# Fitting a minibinder to a flavodoxin-like protein

The surface this binder covers is made mostly of loops, with help from neighbouring helices, and it mixes leucines, prolines and aromatic rings with polar and acidic side chains. It belongs to a flavodoxin-like domain-containing protein from Thermoprotei. The 65-residue binder lies across it with an N-terminal loop and two helices.

Target sequence: MGRVRKIVLVTEQGHPLHNHFNKIANRLSKELNVELELKYGDYVFVTQYGDTDDLGLTWLPQMFAELEDGSVVKVLTQPNLTDMGYLDEEKDYKAALEALKPYIQ

Starting binder: RAADRDRFNYRAFRRAQERSFRATAELRREALEESGVEDPEEVERELQELVDEAEERLARRFRPR

All structures here, and all verdicts on whether binding strengthens, weakens or holds, come from computation rather than measurement. Each round alters the working design, meaning the best binder so far, and is compared with it.

## Round 1

What happens when Glu53Ile and Ala54Ser are made in the binder's second helix?

Predicted affinity rises sharply, and both changes enter the working design. Ile53 rests against the target's Leu55, as the glutamate did, but offers it a wholly nonpolar partner. Ala54 only grazed the target's Asp53 and Leu57, whereas Ser54 hydrogen-bonds to that aspartate. The binder's Arg61 stops leaning on target Gln78. Either change could account for the gain.

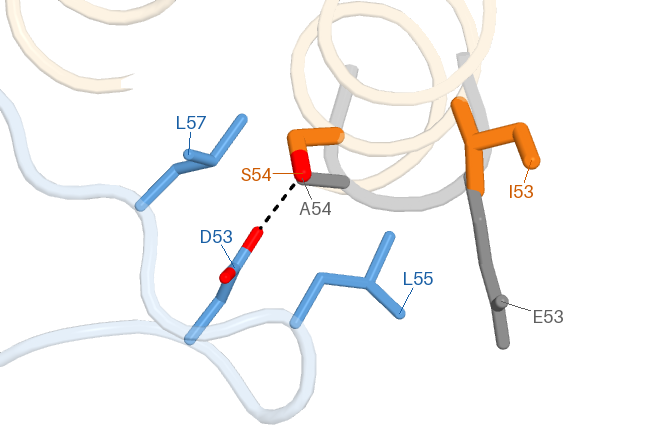
Ala54Ser and Glu53Ile beside target Asp53, Leu55 and Leu57, with old side chains gray, new ones orange and target residues blue. These views use one predicted model apiece and draw its polar contacts as dashes; the description keeps to bonds found in a majority of the models.

## Round 2

How does the binder fare with Arg28Leu in the first helix and Arg57Glu in the second?

It is predicted to bind far more weakly, and no reliable placement emerges. Arg28 donated a hydrogen bond to the backbone of target Leu55, which a leucine side chain cannot do. Arg57 formed a salt bridge with target Asp54, which glutamate would probably repel. The working design keeps both arginines.

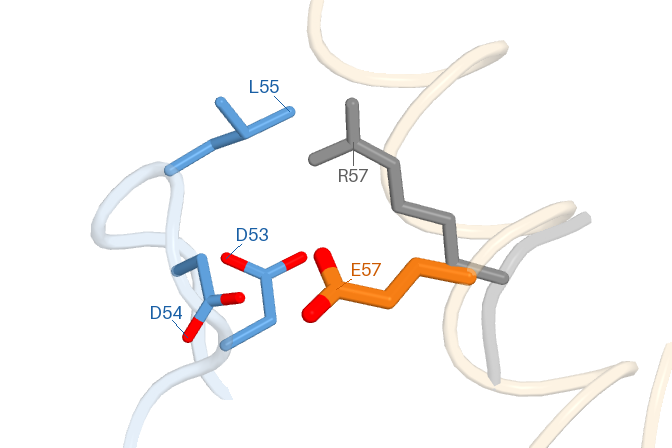
Arg57Glu near target Asp53, Asp54 and Leu55.

## Round 3

What follows from Arg19Pro and Ala25Leu, both in the first helix?

Predicted affinity falls, so neither is kept. Pro19 sits against target Tyr43, which the arginine only brushed, while Leu25 stays as marginal to target Leu57 as alanine was. The binder's Phe13 and Gln17 gain contacts, but its Ser20 loses the hydrogen bond to target Tyr43 and contact with Trp59, and its Asp6 loses a salt bridge to target Lys23. Proline may distort the helix enough to cause this reshuffling.

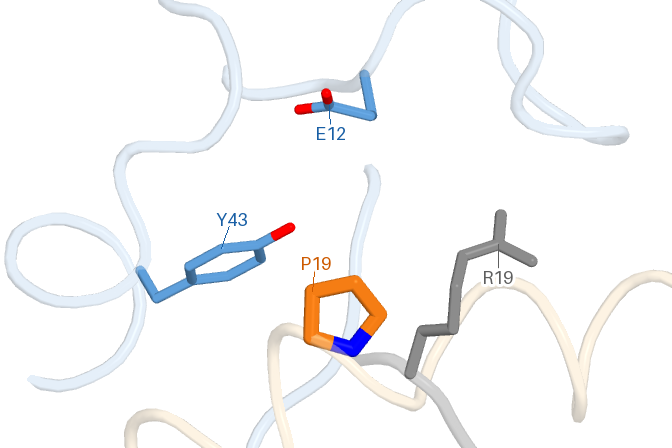
Arg19Pro with target Glu12 and Tyr43.

## Round 4

Where do Gln17Phe and Arg28Lys, again in the first helix, leave the binder?

The variant is predicted to bind more weakly and is set aside. Phe17 touches the target's His15, Leu17 and Trp59 but gives up glutamine's hydrogen bond to His15. Lys28 preserves the bond to the backbone of target Leu55 and also meets Gly56 and Leu57, and binder Arg7 gains a hydrogen bond to target Tyr86. The added contacts may not repay the lost bond to His15.

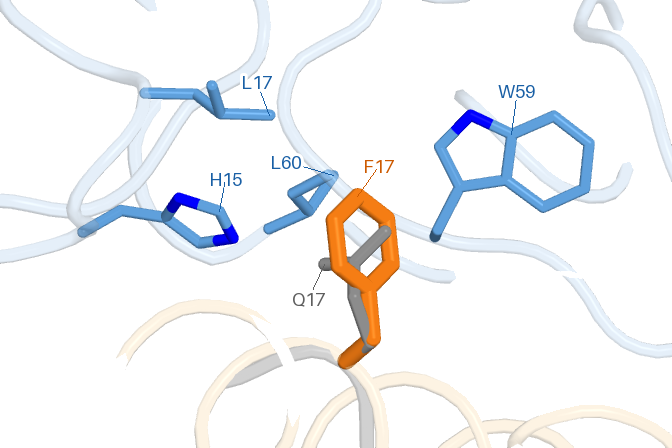
Gln17Phe among target His15, Leu17, Trp59 and Leu60.

## Round 5

What comes of Asp6His, Arg7Tyr and Phe8Tyr in the N-terminal loop, with Leu58Arg in the second helix?

Predicted affinity decreases steeply, the binder's position becomes uncertain, and the changes are dropped. Asp6 had paired with target Lys23 and made a backbone hydrogen bond with Leu87, despite lying near the like-charged Glu89. Arg7 lay against target Tyr86, Phe8 nestled against Leu17 and Leu81, and Leu58 skimmed Gln78. Disturbing the loop's grip is a plausible cause, but no single change can be blamed.

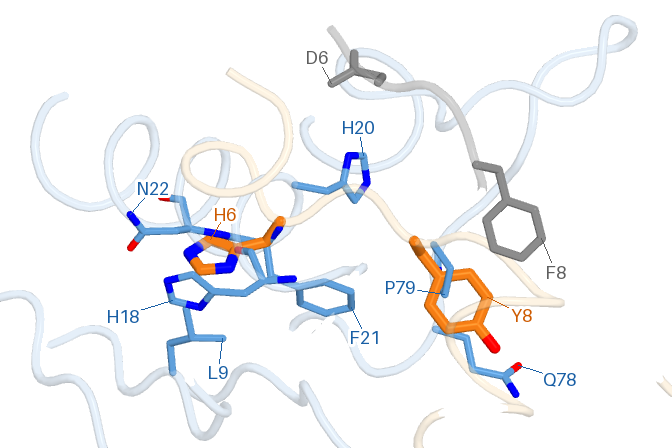
Phe8Tyr and Asp6His laid onto the earlier design's pose, with target Leu9, His18, His20, Phe21, Asn22, Gln78 and Pro79.

## Round 6

What is the effect of Phe8Gln in the loop together with Ala25Ile in the first helix?

Much weaker binding is predicted, with no dependable pose, and the working design stands. Glutamine puts a polar amide where Phe8 offered a nonpolar ring to target Leu17 and Leu81, probably a poor match for leucines. Ala25 hardly reached target Leu57, but isoleucine's branched side chain is less suited to a helix and could contribute.

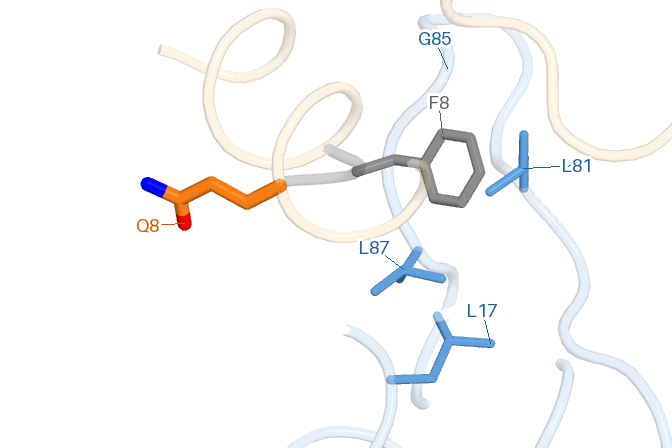
Phe8Gln laid onto the earlier design's pose, near target Leu17, Leu81, Gly85 and Leu87.

## Round 7

How does the first helix respond to Phe13Trp and Ala23Gly?

Predicted affinity falls a long way, leaving the arrangement of the complex in doubt, and both are discarded. Binder Phe13 rested on target Leu17, where tryptophan may be too bulky. Glycine removes the methyl group that Ala23 set against target Tyr43, and it tends to loosen helices.

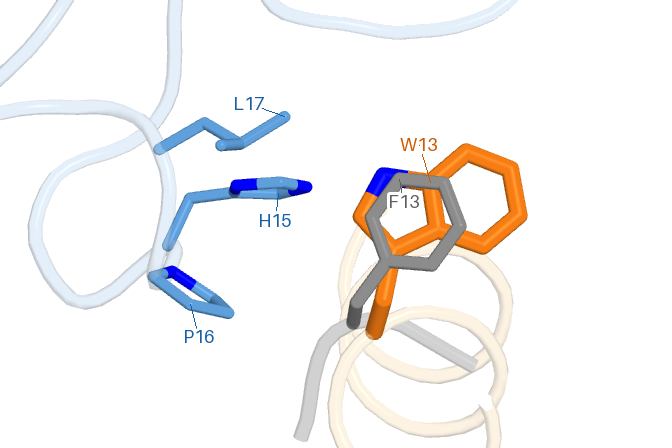
Phe13Trp beside target His15, Pro16 and Leu17.

## Round 8

What does Val51Leu do on its own in the second helix?

Predicted affinity decreases greatly, so valine stays. Both side chains make only glancing contact with target Leu57, and the contacts do not explain the loss.

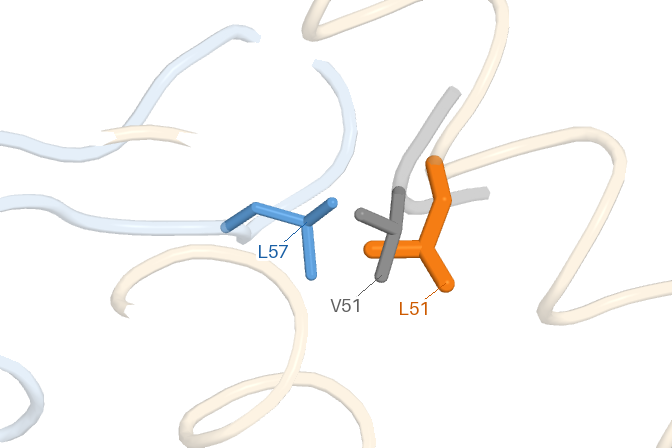
Val51Leu near target Leu57.

## Round 9

What about Ala23Thr alone, in the first helix?

The binder is predicted to bind far more weakly and cannot be placed with confidence, so alanine remains. Its methyl group lay against target Tyr43. Threonine adds a hydroxyl and a branch close to the backbone, which may spoil that fit or unsettle the helix.

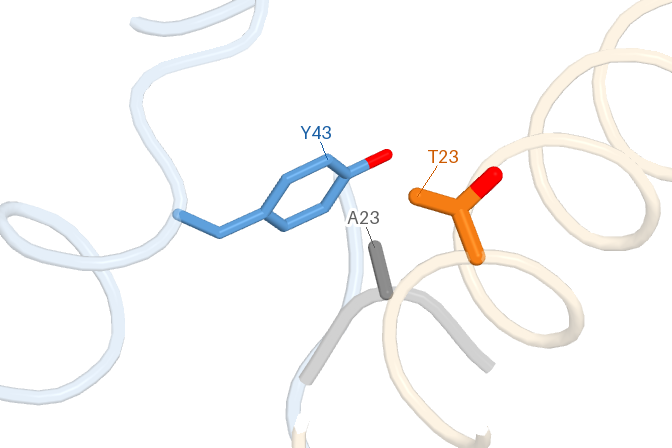
Ala23Thr laid onto the earlier design's pose, next to target Tyr43.

## Round 10

What results from Leu50Ala and Phe62Tyr in the second helix?

Tighter binding is predicted, and the working design takes both. Ala50 still reaches target Leu55 despite its smaller size. Tyr62 keeps phenylalanine's contact with target Pro79, adds a hydrogen bond to that residue's backbone and extends to Leu81. This suggests that the tyrosine helps, although it is never tested alone.

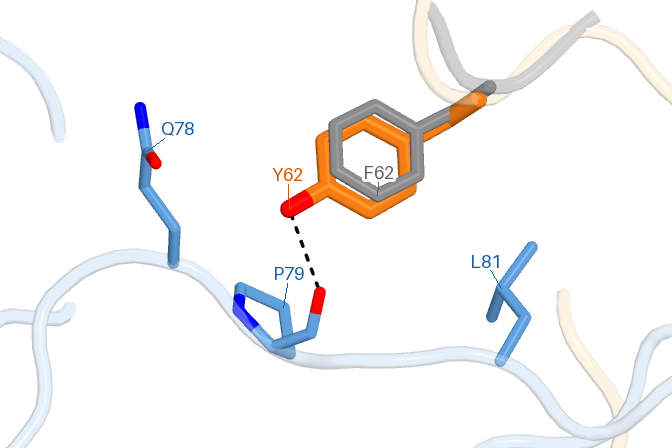
Phe62Tyr with target Gln78, Pro79 and Leu81.

## Round 11

How do Asp4Gly and Arg5Gly in the loop play out alongside Tyr10Phe and Arg19Lys in the first helix?

Predicted affinity increases, and all four are carried forward. Binder positions 4 and 10 have no lasting target contact before or after, and Gly5 comes just within reach of target Tyr86. Lys19 maintains the salt bridge that Arg19 makes with target Glu12 by this stage. Binder Asp6 no longer sits close to target Glu89, so a more flexible loop may be easing charge repulsion, though the credit cannot be divided.

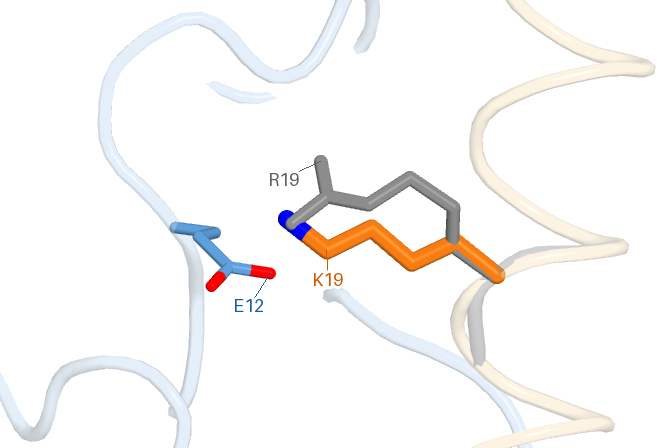
Arg19Lys beside target Glu12.

## Round 12

What happens with Gln17Met as the only change, in the first helix?

Predicted affinity falls, and glutamine is retained. In the working design, Gln17 hydrogen-bonds to target His15 and to the backbone of Leu60. Methionine trades those bonds for nonpolar contact with target Trp59, and binder Arg61 eases away from target Gln78. Together with the phenylalanine in round 4, this suggests the site favors a polar amide over hydrophobic bulk.

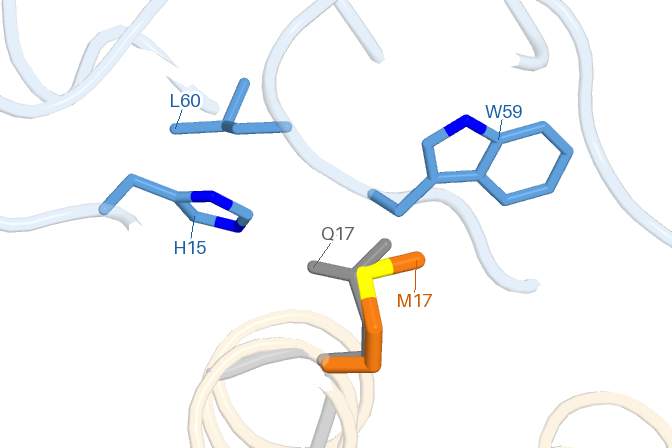
Gln17Met among target His15, Trp59 and Leu60.

## Round 13

What do Asp6Arg in the loop and Phe21Arg in the first helix bring?

A large drop in predicted affinity follows, with no trustworthy pose, and neither is adopted. Asp6 engaged the target's Lys23 through a salt bridge, Asn19 through a hydrogen bond, and Leu87 through backbone bonding and close contact. Arginine would face that lysine with a like charge. Phe21 lay against target Leu57, Thr58 and Trp59, a largely nonpolar patch likely to disfavor a charged group.

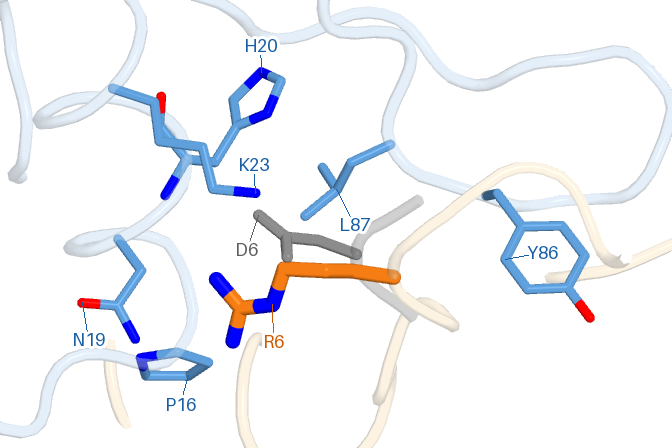
Asp6Arg near target Pro16, Asn19, His20, Lys23, Tyr86 and Leu87.

## Round 14

How does the binder do with Asp6Glu in the loop, Ala12Gly in the first helix, and Arg57Asp and Arg61Asp in the second?

It is predicted to bind much more weakly, its placement is unresolved, and the set is rejected. Glu6 keeps the charge that pairs with target Lys23 but lengthens the reach, and Gly12 removes the methyl that touched target Pro16. Asp57 would confront target Asp54 with another acid, while Asp61 is probably too short to replace arginine's hydrogen bond to target Gln78. Any of these could contribute.

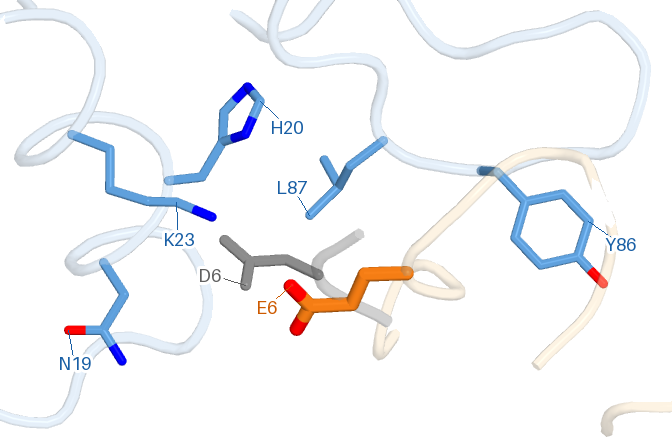
Asp6Glu with target Asn19, His20, Lys23, Tyr86 and Leu87.

## Round 15

What does Glu33Leu do, late in the first helix?

Predicted affinity is essentially unchanged, and the working design keeps glutamate. Neither side chain makes sustained contact with the target, which fits the neutral result. Binder Arg61 stops resting against target Gln78, with no evident cost.

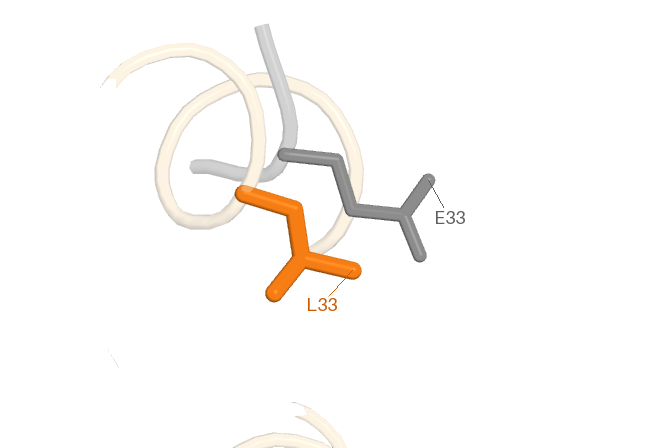
Glu33Leu, with no target residue close enough to be drawn.

## Round 16

What follows from Phe21Ser and Ala23Lys in the first helix, with Ser54Thr and Arg61Lys in the second?

Predicted affinity falls heavily, and none is kept. Ser21 only brushes target Thr58, giving up the ring's contacts with Leu57 and Trp59. Lys23 on the binder still meets target Tyr43. Thr54 keeps the hydrogen bond to target Asp53 and fits closer to it and to Leu57, while Lys61 bonds to Gln78 without lying against it.

Binder Gln17 also loses its bond to target His15, and binder Thr24 its bond to the backbone of target Thr58. Removing Phe21 is a likely cause, though not an isolated one.

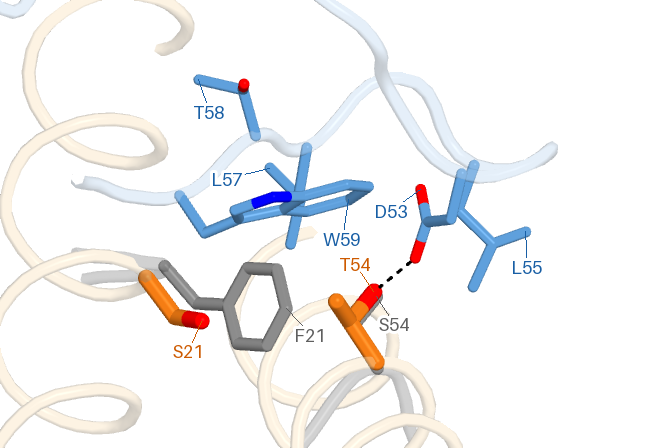
Ser54Thr and Phe21Ser beside target Asp53, Leu55, Leu57, Thr58 and Trp59.

## Round 17

What is the effect of Leu58Met in the second helix?

The binder is predicted to bind more tightly, and methionine joins the working design. Leu58 has no persistent target contact at this stage, whereas Met58 settles against target Trp59. Its longer, flexible side chain probably gains by reaching the tryptophan ring. Binder Arg61 loses its snug contact with target Gln78 but keeps the hydrogen bond.

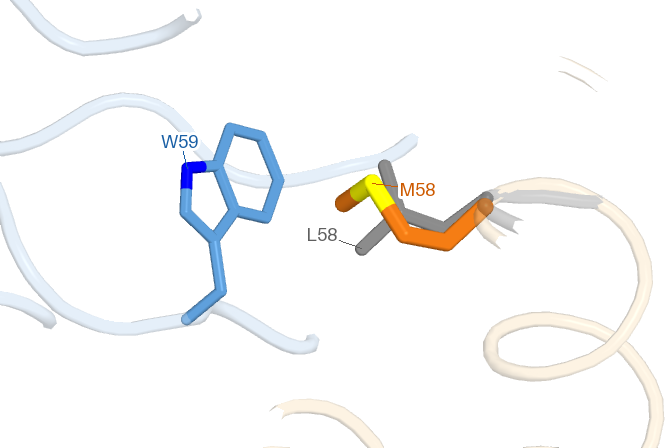
Leu58Met next to target Trp59.

## Round 18

What comes of Ala2Asn in the loop and Ser35Ala at the end of the first helix?

Predicted affinity decreases sharply, no convincing complex is found, and both are left out. Neither original residue held a stable contact with the target, so the contacts leave this result unexplained.

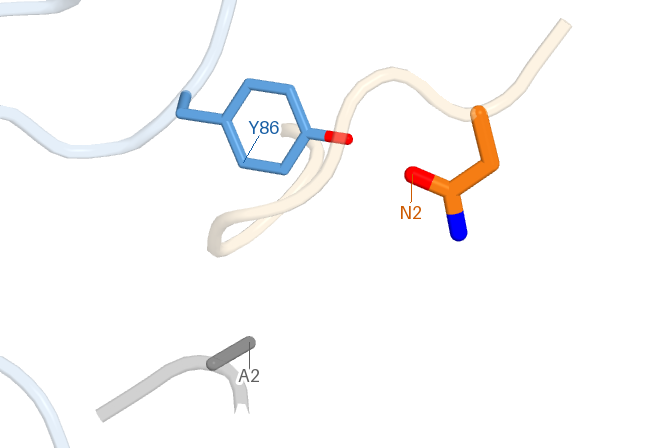
Ala2Asn laid onto the earlier design's pose, with target Tyr86.

## The resulting design

The best design overall comes from round 17 and combines Asp4Gly, Arg5Gly, Tyr10Phe, Arg19Lys, Leu50Ala, Glu53Ile, Ala54Ser, Leu58Met and Phe62Tyr. It is predicted to bind far more tightly than the starting binder, and its interface is modelled with confidence.

Final binder: RAAGGDRFNFRAFRRAQEKSFRATAELRREALEESGVEDPEEVERELQEAVDISEERMARRYRPR

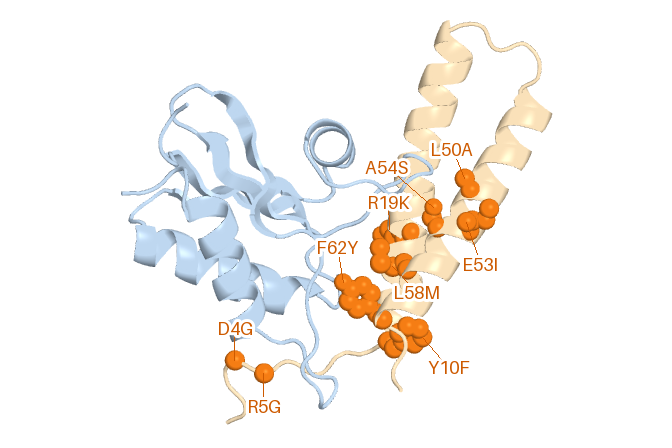
The whole final complex, with the target pale blue, the binder pale orange and the side chains that differ from the start as orange spheres.

## What this target wants

The predictions favor nonpolar binder side chains over the target's leucines and rings: Phe8 and Phe13 at Leu17, Phe21 across Leu57, Thr58 and Trp59, Ile53 at Leu55, and Met58 at Trp59. Target Tyr43 is covered by the binder's Ser20, Ala23, Thr24 and Leu27.

Around these, they favor matched polar partners. Binder Asp6 pairs with target Lys23, Lys19 with Glu12, and Arg57 with Asp54. Hydrogen bonds run from binder Gln17 to target His15, Ser54 to Asp53 and Arg61 to Gln78, and from Arg28 and Tyr62 to the target's backbone.

Single changes give the firmest guidance on the binder: prefer methionine to leucine at 58, glutamine to methionine at 17, alanine to threonine at 23, and valine to leucine at 51. Less certainly, since the changes came in groups, the predictions argue against reversing the charge at 6 or 57, making 8 or 21 polar, and putting proline or glycine inside the first helix.